A minibinder on the helical face of a DUF4325 protein

The surface this binder covers is mostly helical, with aromatic and aliphatic side chains set among charged and polar ones, and a loop and some strand at its edges. It belongs to a DUF4325 domain-containing protein from Clostridium intestinale. Every structure and binding effect here is computed rather than measured, and any of them could be mistaken.

The target sequence: MKIKIGFENEDGSEEIKVFESLKLKGRALRRYLEVQDVLEDAQRVGTFNTSHFDLMMEFIVECFGNKFTTDELLDGVDIEDIYLHYKTLSKEIQDKTTKKMKNISKN

The starting binder, 65 residues long: SKEEQFRMMVDWQFVKAEPETSQGVKDHFDAAIAENPGYAEFLAKLKPRMVEAFEKHMAFLEENN

Modelled complex:
């Protein structure tokens, strides 16, 4: 997966840099499950706040090998795109599980 | 703020629902508007931004696959 992040130059112009995610292996899956547990619990009890949004951004940064910070992500990417980037990483992790569950149900 | 917190909760539900089409994104926001009339104006303003971001995002993924 690739994302674009805008960086502000000293003259006020913006420079776009492209980053590529790591291959999502077992460590990324374990981290995803930890993040999802926290976010789902917050949704269930109605306590979703900025710390949970920060946790989503931390997960994105980790999937990209810490090549940028959460502040750089927050400042350089529109908030709608931040949520969509998290969704794409989530979908990549879940696609194997969803495909496996569908094959099981056909049996 | 409560509005920001509510927006984050709606956005989180959108991520979890994983809509695969622009219509799915629209339906998600329409359901949220119906369930939360006190935030309907805010959600109505957010809806077109999320649809546009979704379409742009899906086009970007297609070109990079």
């Amino acid at each position: 997966m690739k994302i674009k992040i805008g960086f502000e130059n000293e003259d006020g112009s913006e420079e776009i840099k492209v980053f590529e995610s790591l291959k999502l292996k077992g460590r990324a899956l374990r981290r995803y499950l930890e993040v999802q547990d926290v976010l789902e619990d917050a949704q269930r009890v109605g306590t979703f706040n900025t710390s949970h949004f920060d946790l989503m951004m931390e997960f994105i940064v980790e999937c990209f090998g810490n090549k940028f910070t959460t502040d750089e992500l927050l400042d350089g990417v529109d908030i709608e795109d931040i949520y969509l980037h998290y969704k794409t990483l989530s979908k990549e992790i879940q696609d194997k599980t969803t495909k496996k569950m569908k094959n099981i149900s056909k049996n | 703020s409560k509005e920001e917190q509510f927006r984050m909760m709606v956005d989180w539900q959108f991520v979890k629902a994983e809509p695969e089409t622009s219509q799915g994104v629209k339906d998600h926001f329409d359901a949220a508007i119906a369930e939360n009339p006190g935030y309907a104006e805010f959600l109505a303003k957010l809806k077109p931004r999320m649809v546009e971001a979704f379409e742009k995002h899906m086009a970007f993924l297609e070109e990079n696959n």

The binder's first helix lies against target residues including Q43, F48, Y83 and Y86. The following loop reaches target K87 and K91, and the third helix runs past target E80, L84 and T88. Every swap is made in the binder, and each candidate is compared with the parent sequence, meaning the best design so far.

Relative to the parent sequence, is D11->Y + E18->Q a tighter or a looser binder? Looser, by prediction. Binder D11 rests against target Y83, and loop residue E18 hydrogen bonds to target Q94. The swaps remove two negative charges, but the candidate cannot be placed reliably, so we cannot tell which matters.

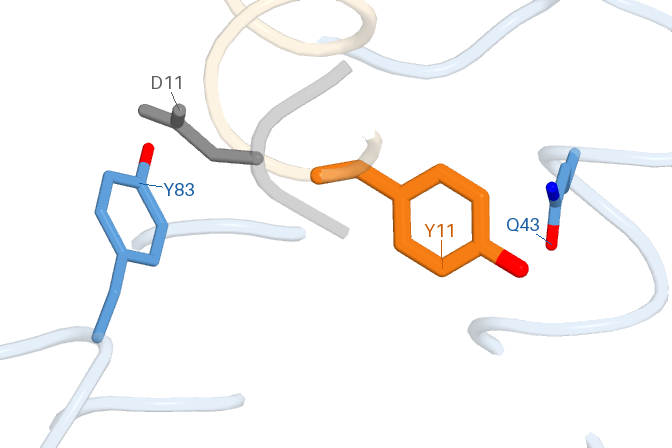
D11->Y laid onto the parent's pose near target Q43 and Y83, with the old side chain gray, the new one orange and target residues blue. Here and below, any dashes link polar atoms that lie close in one sampled model; the text counts only contacts that most of the models share.

Does predicted binding get worse or better with M9->K + K16->N? Worse, most likely. These first-helix residues only graze the target, M9 at F48 and K16 at E40 and Q43. Such light contacts do little to explain why the model finds no dependable arrangement.

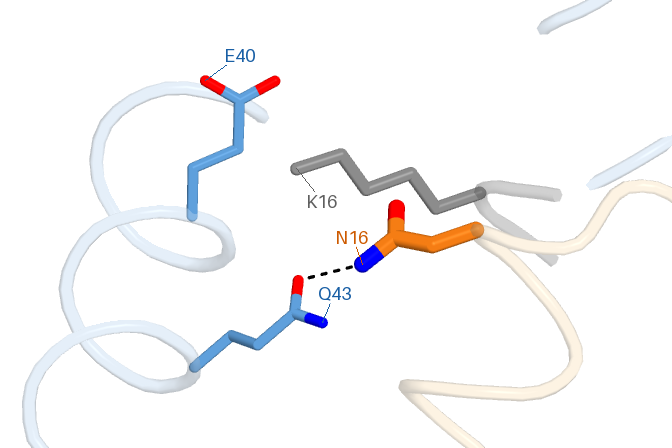
K16->N beside target E40 and Q43.

How would you describe the impact of D11->F + W12->N? Negative, the prediction says. Binder W12 nestles among target Q36, L39, F48 and Y86 and hydrogen bonds to Q43. The new contacts are uncertain, but a small, polar asparagine probably cannot replace that broad ring, whatever phenylalanine offers next door.

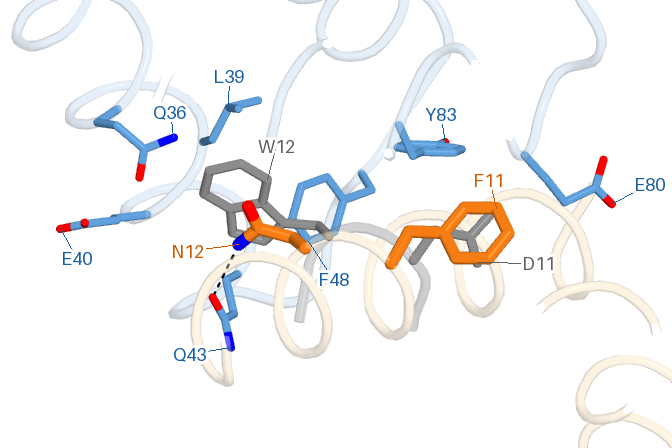
W12->N and D11->F with target Q36, L39, Q43, F48 and Y83.

Should we expect D11->W + R49->N to bind more tightly or more loosely? More loosely. Binder R49, on the third helix, forms a salt bridge with target E80, which neutral asparagine cannot do. Tryptophan also brings considerable bulk beside target Y83. Either could be responsible, and the complex remains unresolved.

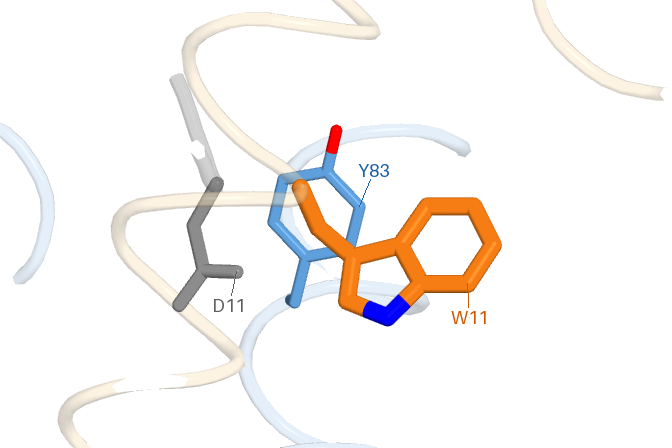
D11->W next to target Y83.

Is binding likely to get worse or better with M8->F + D11->L? Most likely neither. Binder M8 lies against target F48, N49, T50 and F53; phenylalanine keeps these and adds I79. Leucine meets target Y83 as aspartate does, and binder M9 picks up target Q43. The extra hydrophobic surface seems tolerated without clear benefit, so the parent sequence stays.

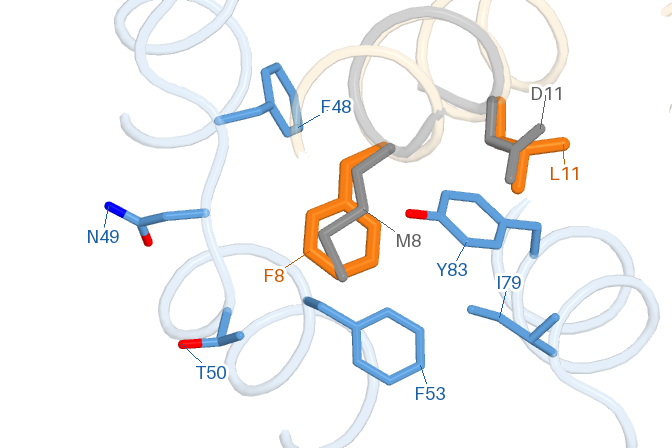
M8->F and D11->L among target F48, N49, T50, F53, I79 and Y83.

What is the predicted impact of D11->E + E20->S? Negative. Binder E20, in the loop, pairs with target K91, and serine gives up that salt bridge. Glutamate at position 11 may also push a negative charge toward target E80. Both explanations are tentative without a trustworthy model of the complex.

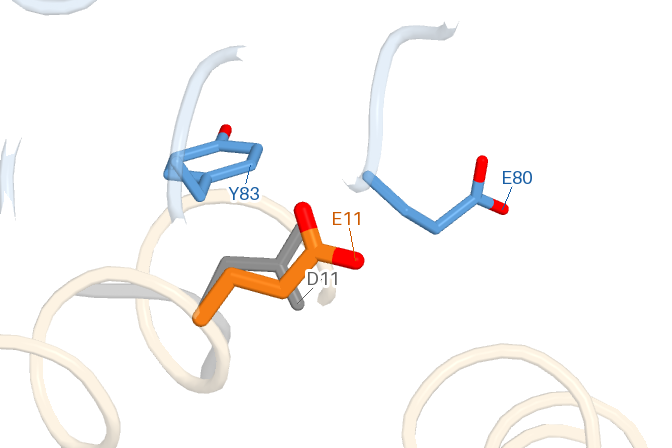
D11->E near target E80 and Y83.

Is A53->Q + F54->A a tighter or a looser binder? Looser, as computed. On the binder's third helix, little A53 fits against target E80, while F54 brushes target L84. Glutamine might crowd the interface, and losing the ring might weaken the binder's core, but no clear placement emerges to settle it.

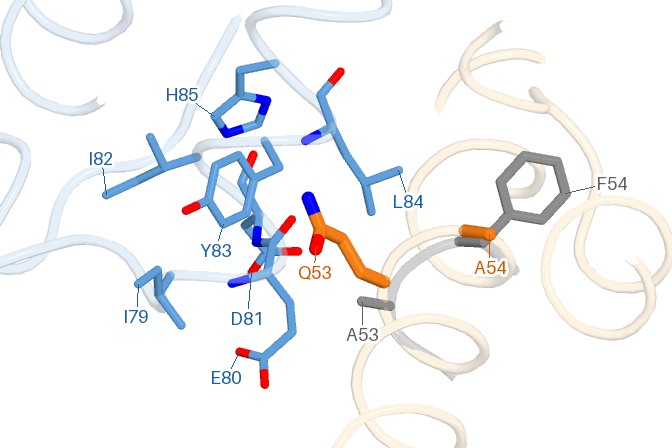
A53->Q and F54->A laid onto the parent's pose near target E80, D81 and L84.

Can you tell me whether binding gets worse or better with Q5->D + M50->Q? Worse, we predict. Binder Q5 skims target F48, and M50 leans on target E80. One swap introduces an acid and the other makes a hydrophobic side chain polar. Where they end up is uncertain, leaving the cause open.

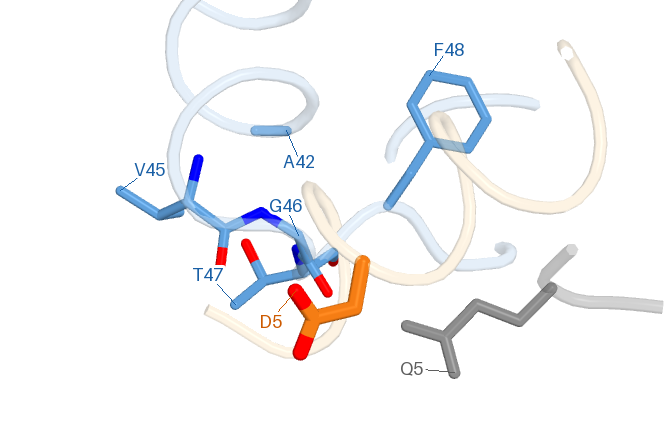
Q5->D laid onto the parent's pose beside target G46, T47 and F48.

How would you describe the impact of W12->Y + E18->Q? Positive, most likely. Tyrosine keeps tryptophan's packing with target L39, Q43 and F48, gives up Y86, and hydrogen bonds to Q36 and E40 instead of Q43. Binder Q18 leaves target Q94 to hydrogen bond with K87, including its backbone. Binder K16 gains a salt bridge to target E40, while M8 loses target F53.

A ring tipped with a hydroxyl plausibly suits this hydrophobic patch with polar edges, though the swaps share the credit. Both enter the parent sequence.

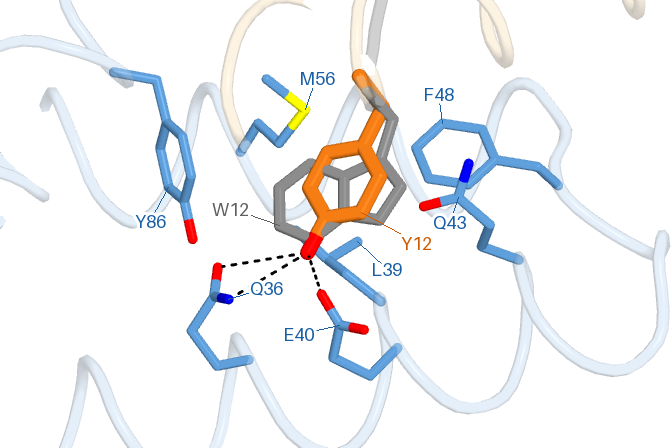
W12->Y among target Q36, L39, E40, Q43, F48 and Y86.

Relative to this new parent sequence, is S1->G + E62->K tighter or looser? Tighter, in the model. Neither binder position, at the chain's start or late in the third helix, holds a lasting target contact before or after, and binder Q18 even loses a hydrogen bond to target K87. The contacts do not explain the gain. Both swaps are kept.

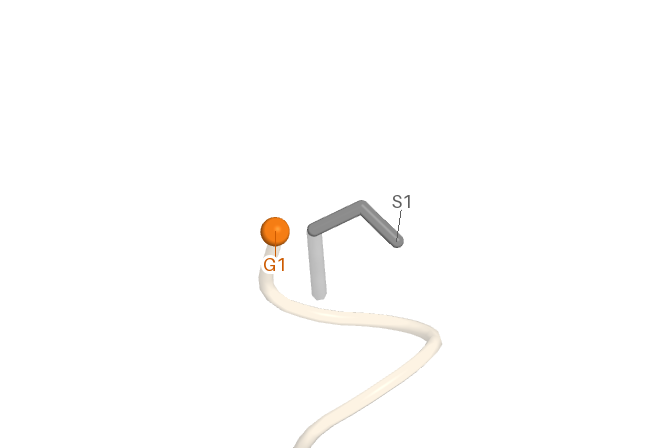
S1->G, with no target residue near enough to draw.

Does binding get worse or better with M9->F + Q18->W? Much worse, most likely. Binder M9 now rests on target F48, and Q18 sits lightly by target K87, S90 and K91. That polar edge may be a poor home for tryptophan, but no convincing complex is found, and phenylalanine could also be at fault.

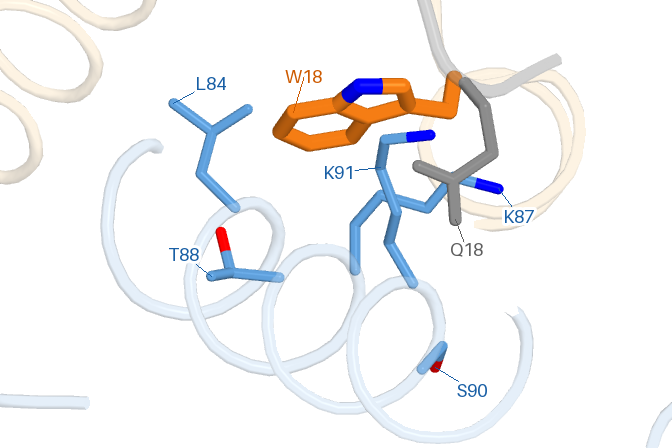
Q18->W near target K87, S90 and K91.

What impact would you expect from M50->F + H57->F? A strongly negative one is predicted. Binder H57 lies against target L84 and H85 and hydrogen bonds to T88, a bond phenylalanine cannot make. At position 50, a rigid ring replaces a flexible chain beside target E80. Either may contribute, as the new geometry is undetermined.

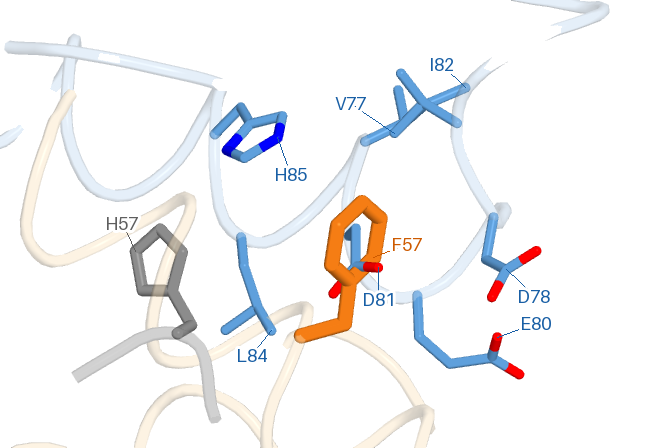
H57->F laid onto the parent's pose near target D81, L84 and H85.

Is Q5->D + Y12->F a tighter or a looser binder? Far looser, by prediction. Phenylalanine keeps most of tyrosine's packing but loses target M56 and, lacking the hydroxyl, the hydrogen bonds to target Q36 and E40. Binder Q5 by now hydrogen bonds to the backbone of target G46 and F48, whereas aspartate only grazes F48 and N49. Binder Q18 regains its bond to target K87, yet the polar losses at the two swapped sites probably outweigh it.

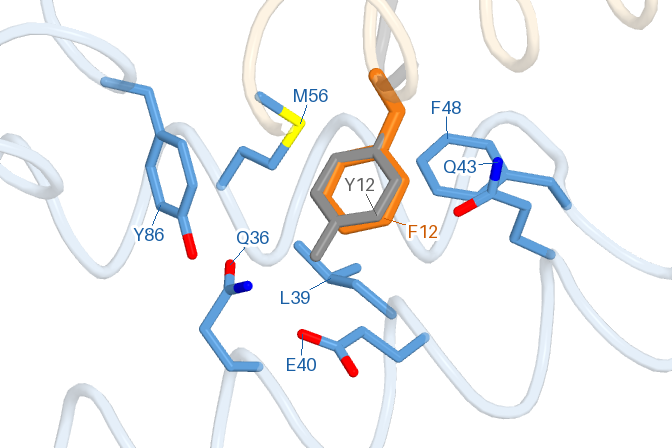
Y12->F with target Q36, L39, E40, Q43, F48 and M56.

Will binding get worse or better with M8->V + F14->W? Considerably worse, most likely. Binder M8 reaches target N49, T50 and F53, and F14 leans on target L84. Valine is shorter and less suited to a helix, while tryptophan needs more room. Both are possible causes, with no firm placement to separate them.

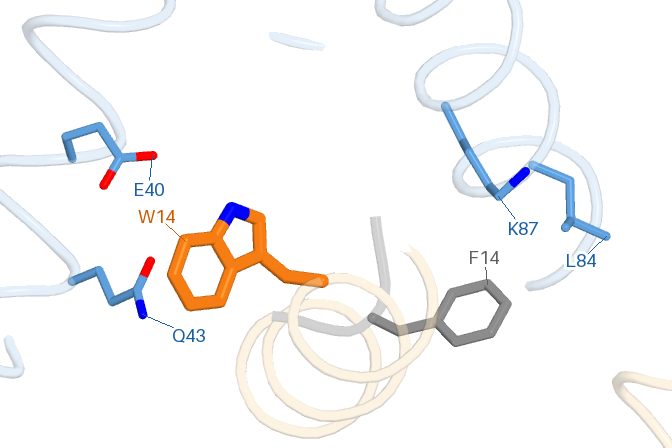
F14->W laid onto the parent's pose near target L84 and K87.

How would you describe the impact of D11->Y + H28->F? Strongly positive, as computed. Where aspartate touches only target Y83, tyrosine packs against both Y83 and E80 and hydrogen bonds to E80. Position 28, on the binder's second helix, has no lasting target contact either way, so it might act through the fold. Binder Q18 bonds again to target K87, H57 bonds to the backbone of target L84, and L61 reaches target M1.

Recall that D11->Y fares worse alongside E18->Q in the starting binder, although both residues are present here. Its value seems to depend on the surrounding sequence, and we cannot credit it alone. Both new swaps join the parent sequence.

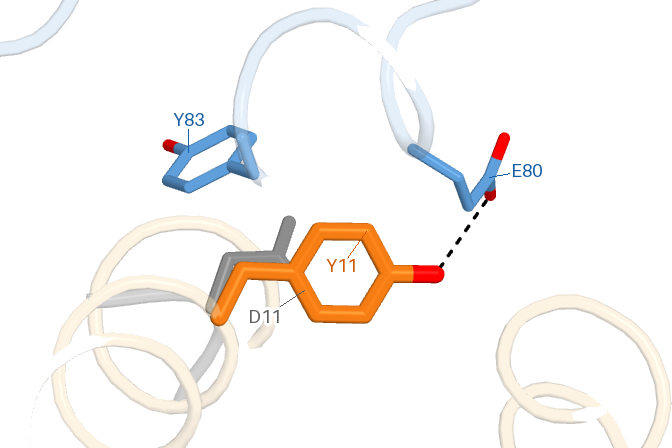
D11->Y against target E80 and Y83.

Is Q5->M + L61->F expected to be tighter or looser? Much looser. Methionine cannot reproduce the hydrogen bond from binder Q5 to the backbone of target F48. Binder L61 fits against target M1 and T88, where a ring may be too bulky. These remain inferences, because the model cannot settle on a complex.

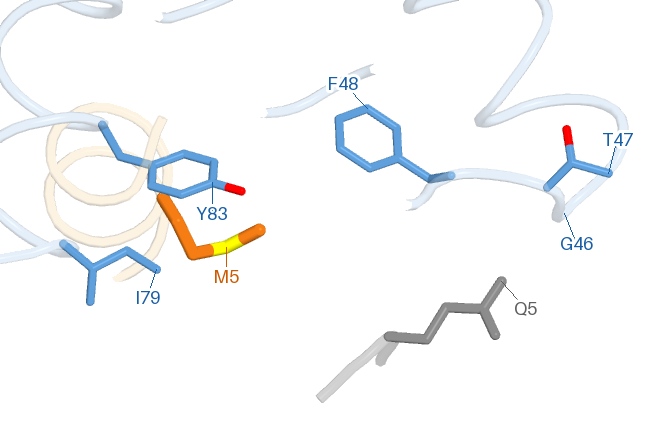
Q5->M laid onto the parent's pose beside target G46, T47 and F48.

Does predicted binding get worse or better with K16->R + F60->Q? Most likely neither. Arginine preserves lysine's salt bridge to target E40 and rests against Q43 instead of hydrogen bonding to it. Binder F60 covers target K2, I3 and K4, while glutamine scarcely reaches K4. Binder Y12 also loses target M56, and L61 loses target M1. These contacts seem dispensable in this combination, and the parent sequence stands.

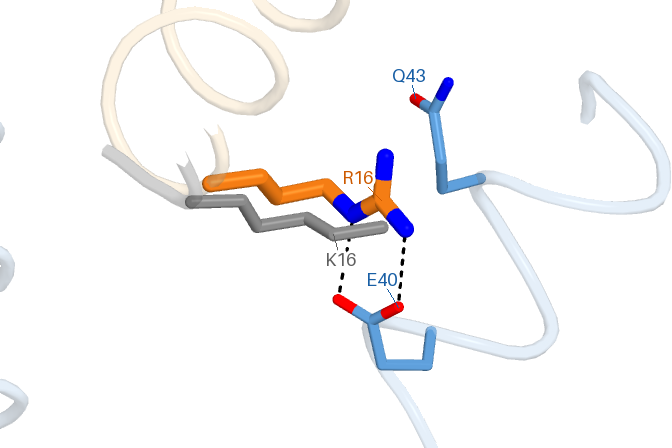
K16->R beside target E40 and Q43.

How would you describe the impact of Y12->V + V15->E? Strongly negative, most likely. Valine at 12 retains only target L39 and F48, losing tyrosine's hydrogen bonds. Binder V15 lies against target Y83, Y86 and K87; glutamate gives up Y83 and hydrogen bonds to target Y32 and S90. Binder M8 shifts from target N49 and T50 toward H52, F53 and Y83, and Q5 loses its backbone bond. The new polar contacts apparently cannot make up for the lost ring and the rearranged packing.

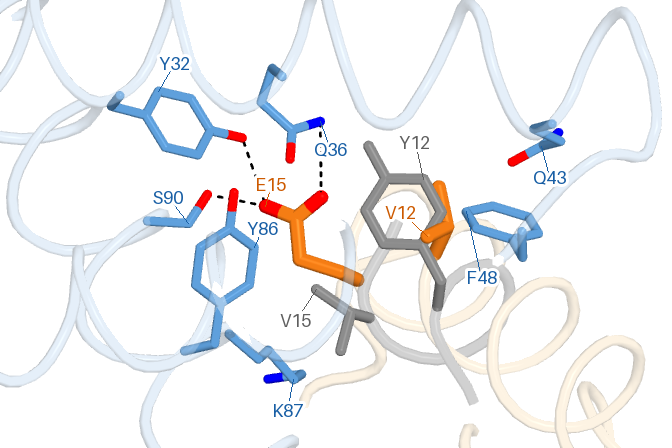
Y12->V and V15->E among target Y32, Q36, F48, Y86, K87 and S90.

The best design overall carries S1->G + D11->Y + W12->Y + E18->Q + H28->F + E62->K. It is predicted to bind far better than the starting binder, with a confidently modelled interface.

Its sequence: GKEEQFRMMVYYQFVKAQPETSQGVKDFFDAAIAENPGYAEFLAKLKPRMVEAFEKHMAFLKENN

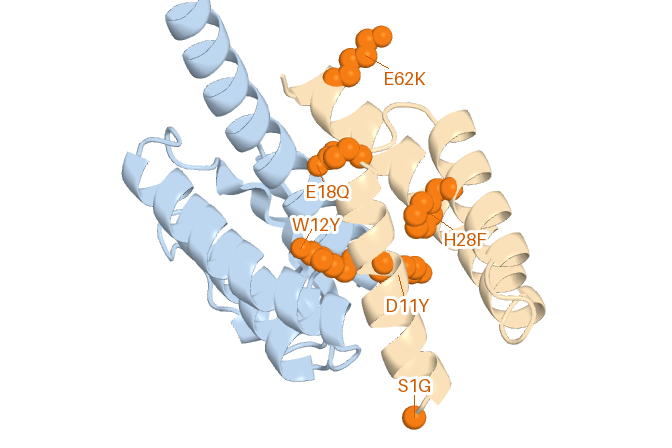
The whole final complex, with the target pale blue, the binder pale orange and the side chains that differ from the start as orange spheres.

What, then, does this target want? The predictions favor a first helix whose aromatic rings can also hydrogen bond: binder Y12 against target L39 and F48, bonding to Q36 and E40, and binder Y11 against target Y83, bonding to E80. Around them they favor hydrophobic side chains at binder positions 8, 14 and 15, glutamine at 5 for the target loop's backbone, and a positive charge at 16 for target E40.

In the binder's loop, the favored design offers Q18 and the backbone of P19 to target K87, and acidic E20 to target K91. On the third helix it keeps R49, M50 and small A53 at target E80, F54 at target L84, and H57 bonded to target T88. The ring at binder position 60 looks less important.

The predictions discourage shrinking position 12 or removing its hydroxyl, placing acids at 5 or 15, giving up the salt bridges at 20 and 49, and putting larger rings at 14, 18, 50, 57 or 61. Since every swap is tested with a partner, each of these preferences is an inference from combinations.